Side-chain substitutions in a minibinder against a DUF1492 domain-containing protein

The target is a DUF1492 domain-containing protein: MTDYKTVKAWFQQCRDGAAAVKAQKQKIQRIRDAAEKCTQSLNGMPTGGSSGDKVGDAVARLDAEERELKQMEQRLALLKMNATCRAYTGAVDPETVRQGDCIRMFYIESKHQPAIVEALGLCENSEVSKIIRRGCERLALLWDTLE

The starting binder is: MEDFKEKIEELKEELEEILSNDEKFTEKSNVKIIKPIGKHLSKFIEVMTDDDDKEELIKFLEEFLKKIEKKYGPDPDPVLQKVIISLIKIFKSL

A model of the two together, with the target as the first chain:
């Protein structure tokens, strides 16, 4: 039987994926900066053909890392679209709609709880966690039909 | 481009059938509408080739939101609107 913790872990993939995309972008920027400085340092020195090979290798690596980023972004978008549809499945009254809203804002849009409290007019941050848990408990009951 | 245009026509036909029904949304109707939308939209990522395909899909979804508002008046189904708006945002981030 699916429990609410399994549902939460599934939605957590959206936040984890967003963090991974951010880290990949930072990695690409570090590689780009390093390659540019290395290229300028080597151009004035008489070396064998190996300096040309190292520049070509860095460009090829950067191109490969950018293709990986694009694939990561596409996989994350697919996950977010699936998660959006699941978050609102069976949401038929104000309470269950609010559960979908909290799940969307927290997991899919990666908002922190104070922002969700403000957006939905809630009383306190702990209310967001309770609403998310109730939403995940509701979705756990129908989880097999959502796959 | 033939694959994308075929897929968008399939989506248009399915959503127009949904709009032709006057059934009120219930828990079972909600699943019948949201699940197919999610299935179709995930296939679009597989067949989109450029920004023109992306813009065509976004434009269609925005027009579909207007049709929902017209059909159901000033108090439309907030769940379907929320889902479509969220999906548009995801496509725009690509």
């Amino acid at each position: 039987m699916t429990d609410y913790k399994t549902v939460k872990a599934w939605f957590q993939q959206c936040r984890d994926g967003a963090a991974a995309v951010k880290a990949q972008k930072q990695k690409i920027q570090r590689i780009r900066d390093a390659a540019e400085k290395c290229t300028q340092s080597l151009n004035g020195m008489p070396t064998g053909g190996s300096s040309g090979d190292k520049v070509g290798d860095a460009v090829a690596r950067l191109d490969a890392e950018e293709r990986e980023l694009k694939q990561m972004e596409q996989r994350l978008a697919l996950l977010k679209m699936n998660a959006t549809c699941r978050a609102y499945t069976g949401a038929v009254d104000p309470e269950t709609v609010r559960q979908g809203d909290c799940i969307r804002m927290f997991y899919i849009e990666s908002k922190h709880q104070p922002a969700i409290v403000e957006a939905l007019g809630l009383c306190e941050n702990s209310e967001v966690s309770k609403i998310i848990r109730r939403g995940c408990e509701r979705l756990a009951l129908l989880w097999d039909t959502l796959e | 481009m033939e694959d994308f245009k075929e897929k968008i026509e399939e989506l248009k036909e399915e959503l127009e059938e949904i709009l032709s029904n006057d059934e009120k949304f219930t828990e079972k109707s909600n699943v019948k509408i949201i699940k197919p939308i999610g299935k179709h939209l995930s296939k679009f990522i597989e067949v989109m080739t450029d920004d023109d395909d992306k813009e065509e899909l976004i434009k269609f979804l925005e027009e579909f939101l207007k049709k929902i508002e017209k059909k159901y008046g000033p108090d439309p189904d907030p769940v379907l609107q929320k889902v479509i708006i969220s999906l548009i945002k995801i496509f725009k981030s690509l």

All structures and changes in binding described here are computed predictions, not experimental observations.

1. Binder Ile45, in helix 2, rests against target Ala77, Leu78 and Met81. What does I45G do? The modelled interface is essentially unchanged, and the starting design remains the parent sequence. Gly45 only grazes target Leu78, and binder Lys35 loses its hydrogen bond to the backbone of target Thr145. However, binder Met48 now reaches target Leu78 and binder Ile34 reaches target Thr89, which may make up for the missing side chain.

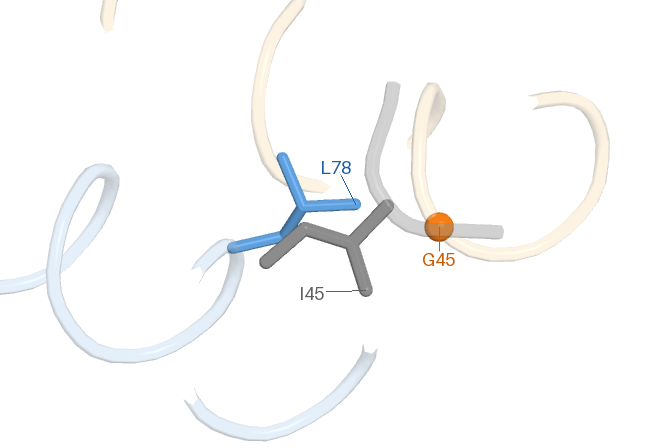
I45G beside target Leu78, with the old binder overlaid on the new pose, the old side chain in gray, the new residue in orange and the target in blue. Dashes in these pictures mark polar contacts in a single prediction; the text goes by what most predictions agree on, which may be fewer bonds.

2. The binder's last residue, Leu94, touches target Glu73 and Ala77. How does L94F fare? Predicted binding stays about level, and the substitution is not kept. Phe94 retains those neighbours and adds target Gln74, while binder Asn30 gains a hydrogen bond to the backbone of target Ala91. Extra contact at a chain end, which is often mobile, may be worth little.

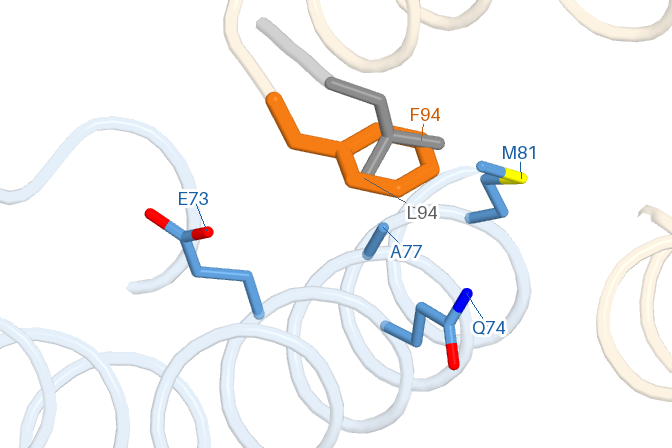
L94F with target Glu73, Gln74, Ala77 and Met81.

3. Binder Pro78, in helix 4, has no consistent contact with the target. What follows from P78E? The modelled interface improves, and this variant becomes the parent sequence. Glu78 has no consistent partner either, so the contacts do not explain the gain. Replacing proline frees the backbone and might let the helix settle differently.

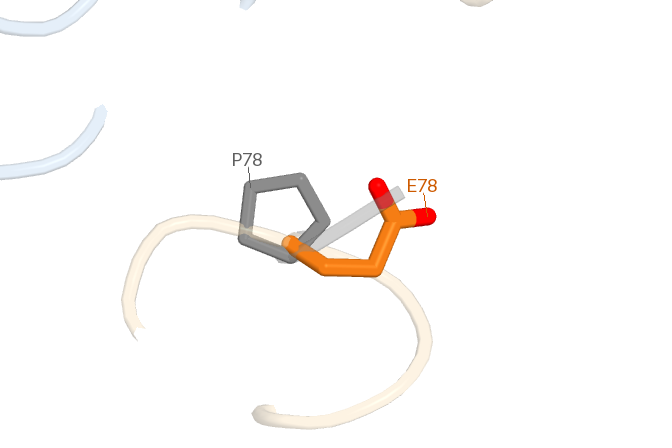
P78E, with no target residue near enough to show.

4. Binder Gly38, in helix 2, brushes target Cys85. What is the effect of G38S? The modelled interaction is about as strong as before, so the parent sequence stands. Ser38 makes fuller contact with target Cys85. There seems to be room for a small polar side chain, but little reward for adding it.

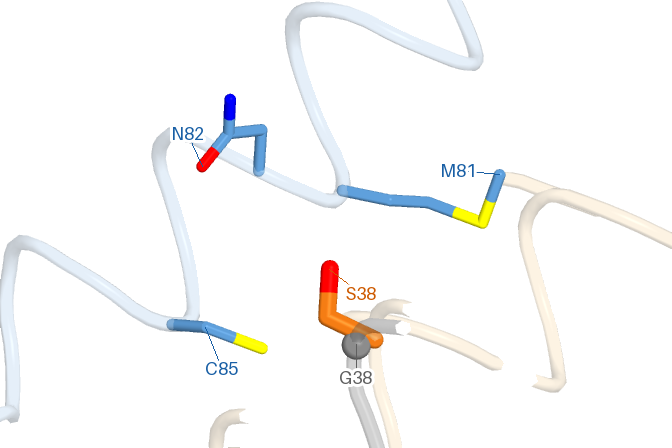
G38S with target Met81, Asn82 and Cys85.

5. Binder Ile34 lies against target Cys85 and Tyr88, binder Leu41 grazes target Met81, and binder Val79 meets target Tyr88 and Ala91. What happens when I34V, L41F and V79E are combined? The variant is predicted to bind much more weakly and is discarded. Phe41 sits against target Met81, but Val34 loses target Tyr88, and Glu79 only skims target Tyr88, Ala91 and Val97. Stripping nonpolar cover from the tyrosine and placing a charge nearby is a plausible cause, though no single substitution can be blamed.

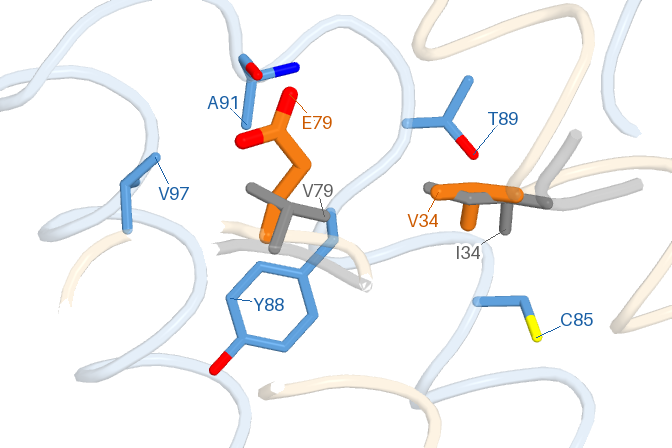
V79E and I34V with target Cys85, Tyr88, Thr89, Ala91 and Val97.

6. Binder Ile90, in helix 4, contacts target Ala77, Lys80 and Met81. How does I90Y compare? The modelled interface deteriorates, and Ile90 stays. Tyr90 reaches target Ile108 and hydrogen-bonds to target Glu109, but leaves Ala77. Binder Leu41 gains contact with target Met81 as binder Ile45 loses it, and binder Lys82 fits less closely against target Asp101. The bulky ring probably disturbs the surrounding fit by more than its hydrogen bond repays.

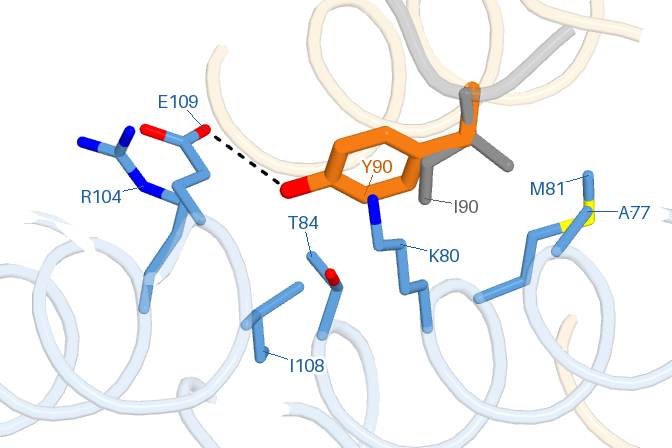
I90Y with target Ala77, Lys80, Met81, Thr84, Arg104, Ile108 and Glu109.

7. In the parent sequence, Ile45 touches target Gln74, Ala77, Leu78 and Met81, Val79 touches target Tyr88 and Ala91, and Ser86 brushes target Thr84 and Arg104. What do I45L, V79G and S86T do together? The modelled interaction gets stronger, and all three enter the parent sequence. Leu45 keeps target Leu78 and Met81, Gly79 forms a hydrogen bond between its backbone and that of target Ala91, and Thr86 rests on target Thr84 and Arg104. Binder Leu41, Ser42 and Val83 gain contact with target Met81, Leu78 and Thr84 respectively, although packing against target Asp101 and Glu73 is lost. Glycine may let the backbones draw closer, but this variant cannot apportion the credit.

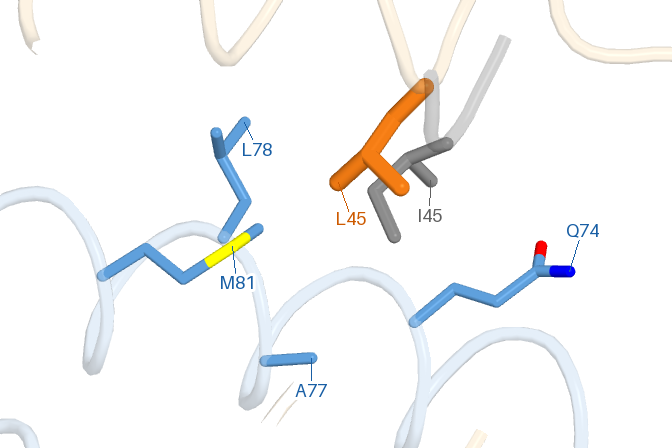
I45L with target Gln74, Ala77, Leu78 and Met81.

8. Binder Asn30, in helix 2, hydrogen-bonds to the backbone of target Tyr88 and Gly90 and lies against Gly90 and Val92. What comes of N30H? Predicted binding is far weaker, so Asn30 is retained. His30 keeps the bond to target Tyr88 and touches Thr89, but lets go of Gly90 and Val92. Binder Glu27 also loses target Val92, and binder Ile34 loses target Tyr88. Asparagine's compact amide apparently fits this target loop in a way the ring cannot copy.

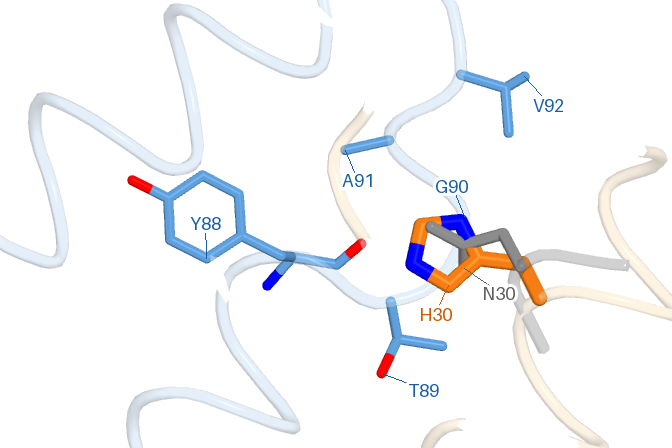
N30H with target Tyr88, Thr89, Gly90, Ala91 and Val92.

9. Binder Leu41, in helix 2, now leans on target Met81. What does L41E change? The modelled interaction gets weaker, and the substitution is dropped. Glu41 meets target Leu78 instead. Binder Phe44 takes up contact with target Met81, and binder Ile33 and Leu45 also find new partners, but binder Glu27 and Asn30 lose packing against the target loop around Val92. A carboxylate is probably a poor substitute for leucine beside a nonpolar methionine.

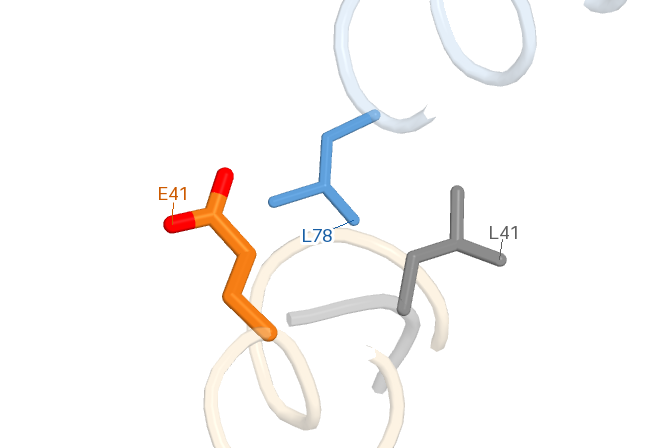
L41E beside target Leu78, with the old binder overlaid on the new pose.

10. Binder Gly38 is in light contact with target Asn82 and Cys85. How does the complex respond to G38L? The modelled interface deteriorates sharply, and the parent sequence is kept. The binder adopts a different pose, in which Leu38 has no lasting target contact. Leucine is likely too large for the space available in the earlier arrangement.

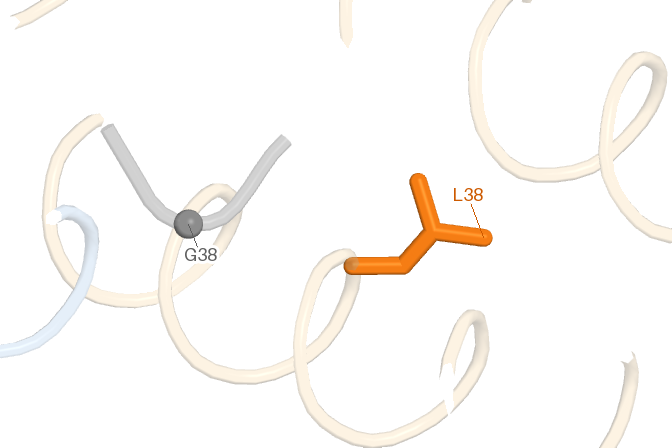
G38L, with the old binder overlaid on the new pose and no target residue near enough to show.

11. Binder Gly38 still brushes target Asn82 and Cys85. What does G38S do in the present parent sequence? There is again no appreciable change in predicted binding, and glycine stays. Ser38 settles against target Cys85, while binder Ile34 loses target Tyr88. Taken with the leucine variant, this suggests a size limit that serine fits within.

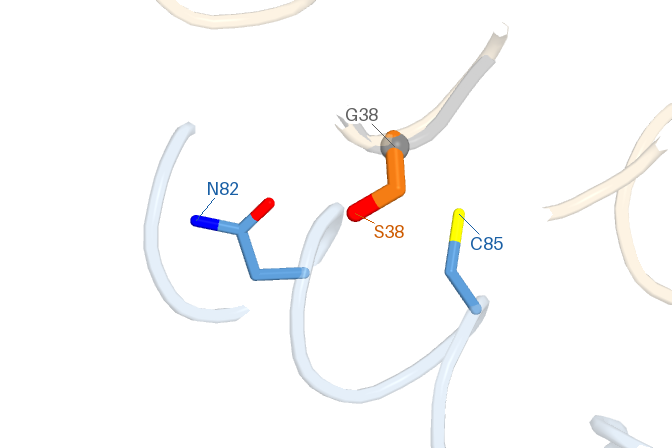
G38S with target Asn82 and Cys85.

12. Binder Leu45 touches target Leu78 and Met81, and binder Leu87 also touches Met81. Asp77, in a binder loop, contacts target Pro94 and shares a backbone hydrogen bond with target Asp93. What is the result of L45H, D77E and L87M? This variant is predicted to bind more weakly and is set aside. Glu77 and Met87 preserve the old contacts, whereas His45 trades its nonpolar partners for target Gln74. Binder Leu41 loses target Met81, binder Glu27 loses target Val92, and binder Asn30 loses its bond to target Tyr88. The more polar histidine is a reasonable suspect, but it is not tested alone.

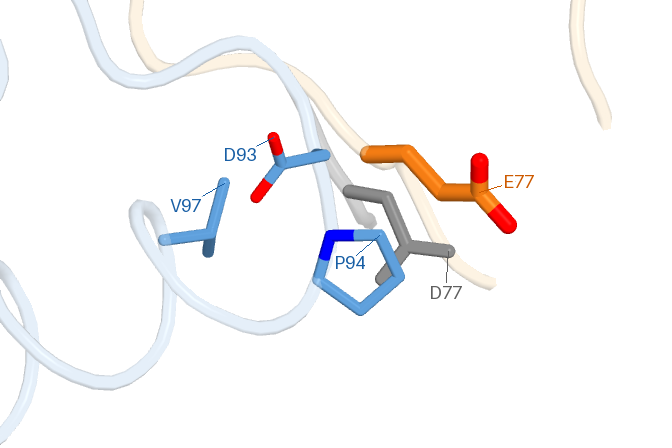
D77E with target Asp93, Pro94 and Val97.

13. Binder Glu55, in helix 3, has no regular partner on the target. What does E55Q bring? The modelled interface is much the same, and the parent sequence stands. Gln55 does not engage the target either, so the charge at this position probably matters little to the interaction.

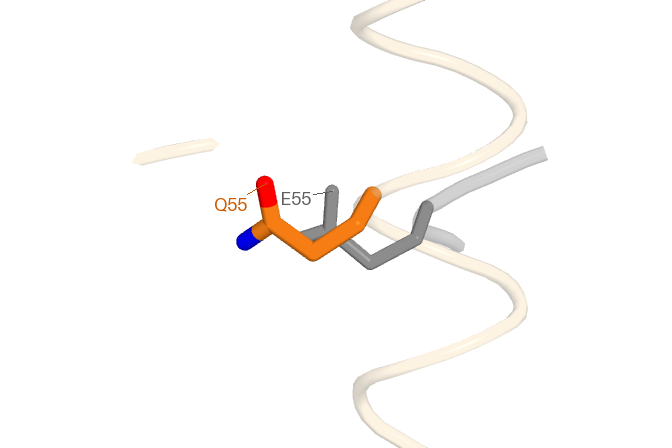
E55Q, with no target residue close enough to draw.

14. In helix 4, binder Glu78 skims target Ala91, Val92 and Val97, binder Val83 sits against target Thr84, Cys85 and Tyr88, and binder Phe91 meets target Met81. How do E78D, V83L and F91M fare together? The modelled interaction gets weaker, and none is kept. Leu83 and Met91 retain the same partners, while Asp78 no longer reaches target Val92. Binder Phe25 and Lys82 even gain packing against target Val92 and Asp101 respectively. The contacts offer no clear explanation, though side-chain shape may matter even when the neighbours stay the same.

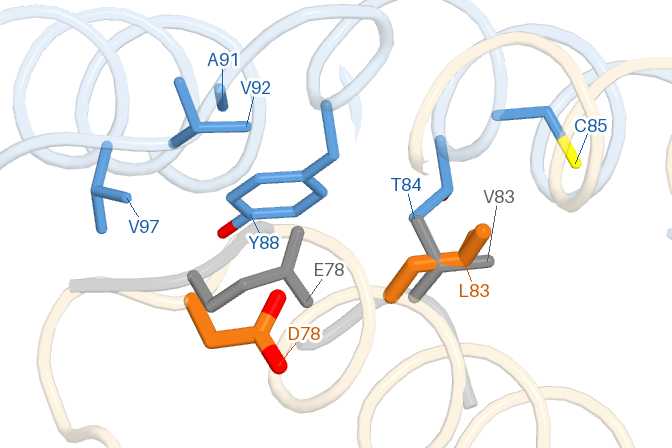
V83L and E78D with target Thr84, Cys85, Tyr88, Ala91, Val92 and Val97.

15. Binder Asp77 touches target Pro94, and its backbone hydrogen-bonds to that of target Asp93. What happens with D77S? The variant is predicted to bind more tightly and becomes the parent sequence. Ser77 has no persistent target contact, so new contacts cannot account for the gain. One possibility is that removing a negative charge near target Asp93 relieves repulsion, which the earlier glutamate would not have done.

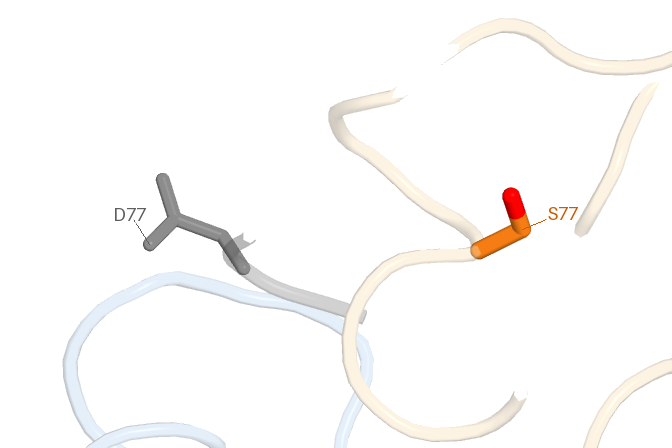
D77S, with the old binder overlaid on the new pose and no target residue close enough to draw.

16. Binder Val83 lies among target Thr84, Cys85 and Tyr88. What is the effect of V83K? The modelled interaction gets much weaker, and valine stays. Lys83 still touches target Cys85 and Tyr88 and hydrogen-bonds to the Tyr88 backbone, but loses Thr84. Binder Asn30 loses its bond to target Gly90 and its packing against Gly90 and Val92. A long, charged side chain probably suits this close-fitting site poorly and unsettles the neighbouring hold on the target loop.

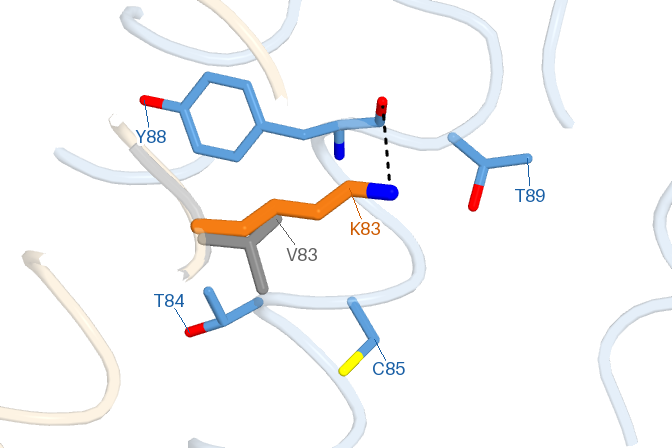
V83K with target Thr84, Cys85, Tyr88 and Thr89.

17. Binder Thr86 rests on target Thr84 and Arg104. What follows from T86S, which restores the starting residue? Predicted binding holds about steady, and the parent sequence keeps threonine. Without the methyl group, Ser86 only brushes the same partners. That packing seems to count for little, which suggests that the gain in variant 7 owes more to I45L, V79G or both.

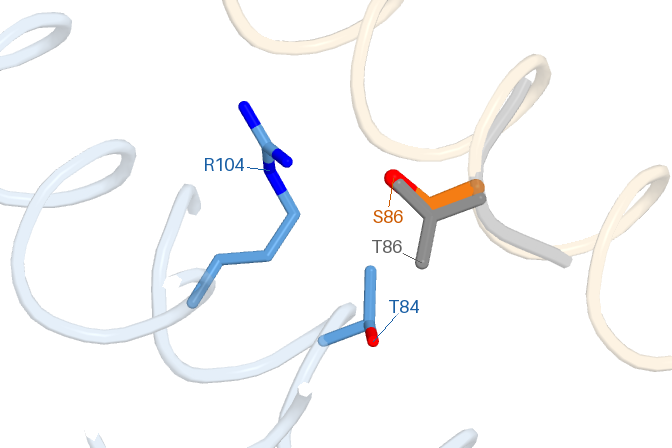
T86S with target Thr84 and Arg104.

18. Binder Asn30 hydrogen-bonds to the backbone of target Tyr88 and Gly90 and contacts Gly90 and Val92. How does N30W compare? The modelled interface deteriorates, and the substitution is not kept. Trp30 retains the bond to target Tyr88 and spreads over Tyr88, Thr89 and Gly90, but the Gly90 bond and Val92 contact disappear, and binder Ile34 loses target Tyr88. Histidine shares these losses, so they are a likely cause. Tryptophan's broader packing may explain its smaller penalty.

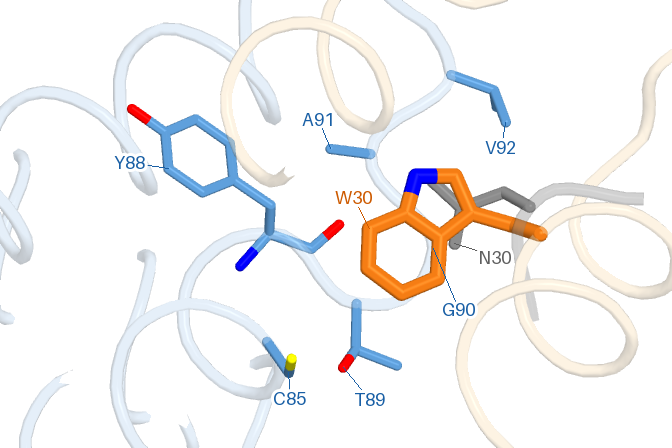
N30W with target Cys85, Tyr88, Thr89, Gly90, Ala91 and Val92.

The best design is variant 15, which carries I45L, D77S, P78E, V79G and S86T and is predicted to bind much more tightly than the starting binder. Its sequence is: MEDFKEKIEELKEELEEILSNDEKFTEKSNVKIIKPIGKHLSKFLEVMTDDDDKEELIKFLEEFLKKIEKKYGPDPSEGLQKVIITLIKIFKSL

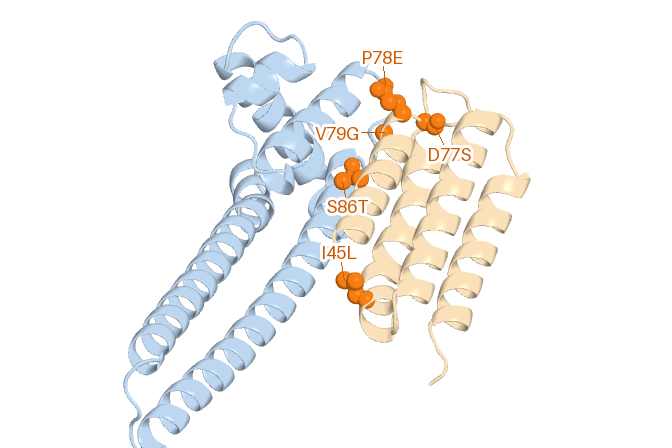
The final complex, with the target in pale blue, the binder in pale orange and the side chains that differ from the start as orange spheres.

The predictions favor a binder that lays mostly nonpolar side chains from helices 2 and 4 along the target helix from Ala77 to Tyr88. In the confidently modelled final interface, binder Leu41, Leu45, Leu87, Ile90 and Phe91 surround target Met81, while binder Ile34 and Val83 cover target Cys85 and Tyr88. The favored residues include leucine over glutamate at binder position 41, valine over lysine at 83 and isoleucine over tyrosine at 90. For holding the target backbone at Tyr88 and Gly90, the small amide of binder Asn30 is favored over either ring tried. Binder Lys82 adds a salt bridge to target Asp101, although no variant tests it.

Elsewhere on the binder, the predictions favor glycine or serine at 38, serine over aspartate at 77 and glutamate over proline at 78, where the final design touches target Val97. Binder Leu45 and Gly79 are supported only as part of a combination, and positions 55, 86 and 94 tolerate the single substitutions tried. The changes to avoid, according to the predictions, are bulk at binder positions 30, 38 and 90 and charge at 41 and 83, even when the new side chain brings a hydrogen bond of its own.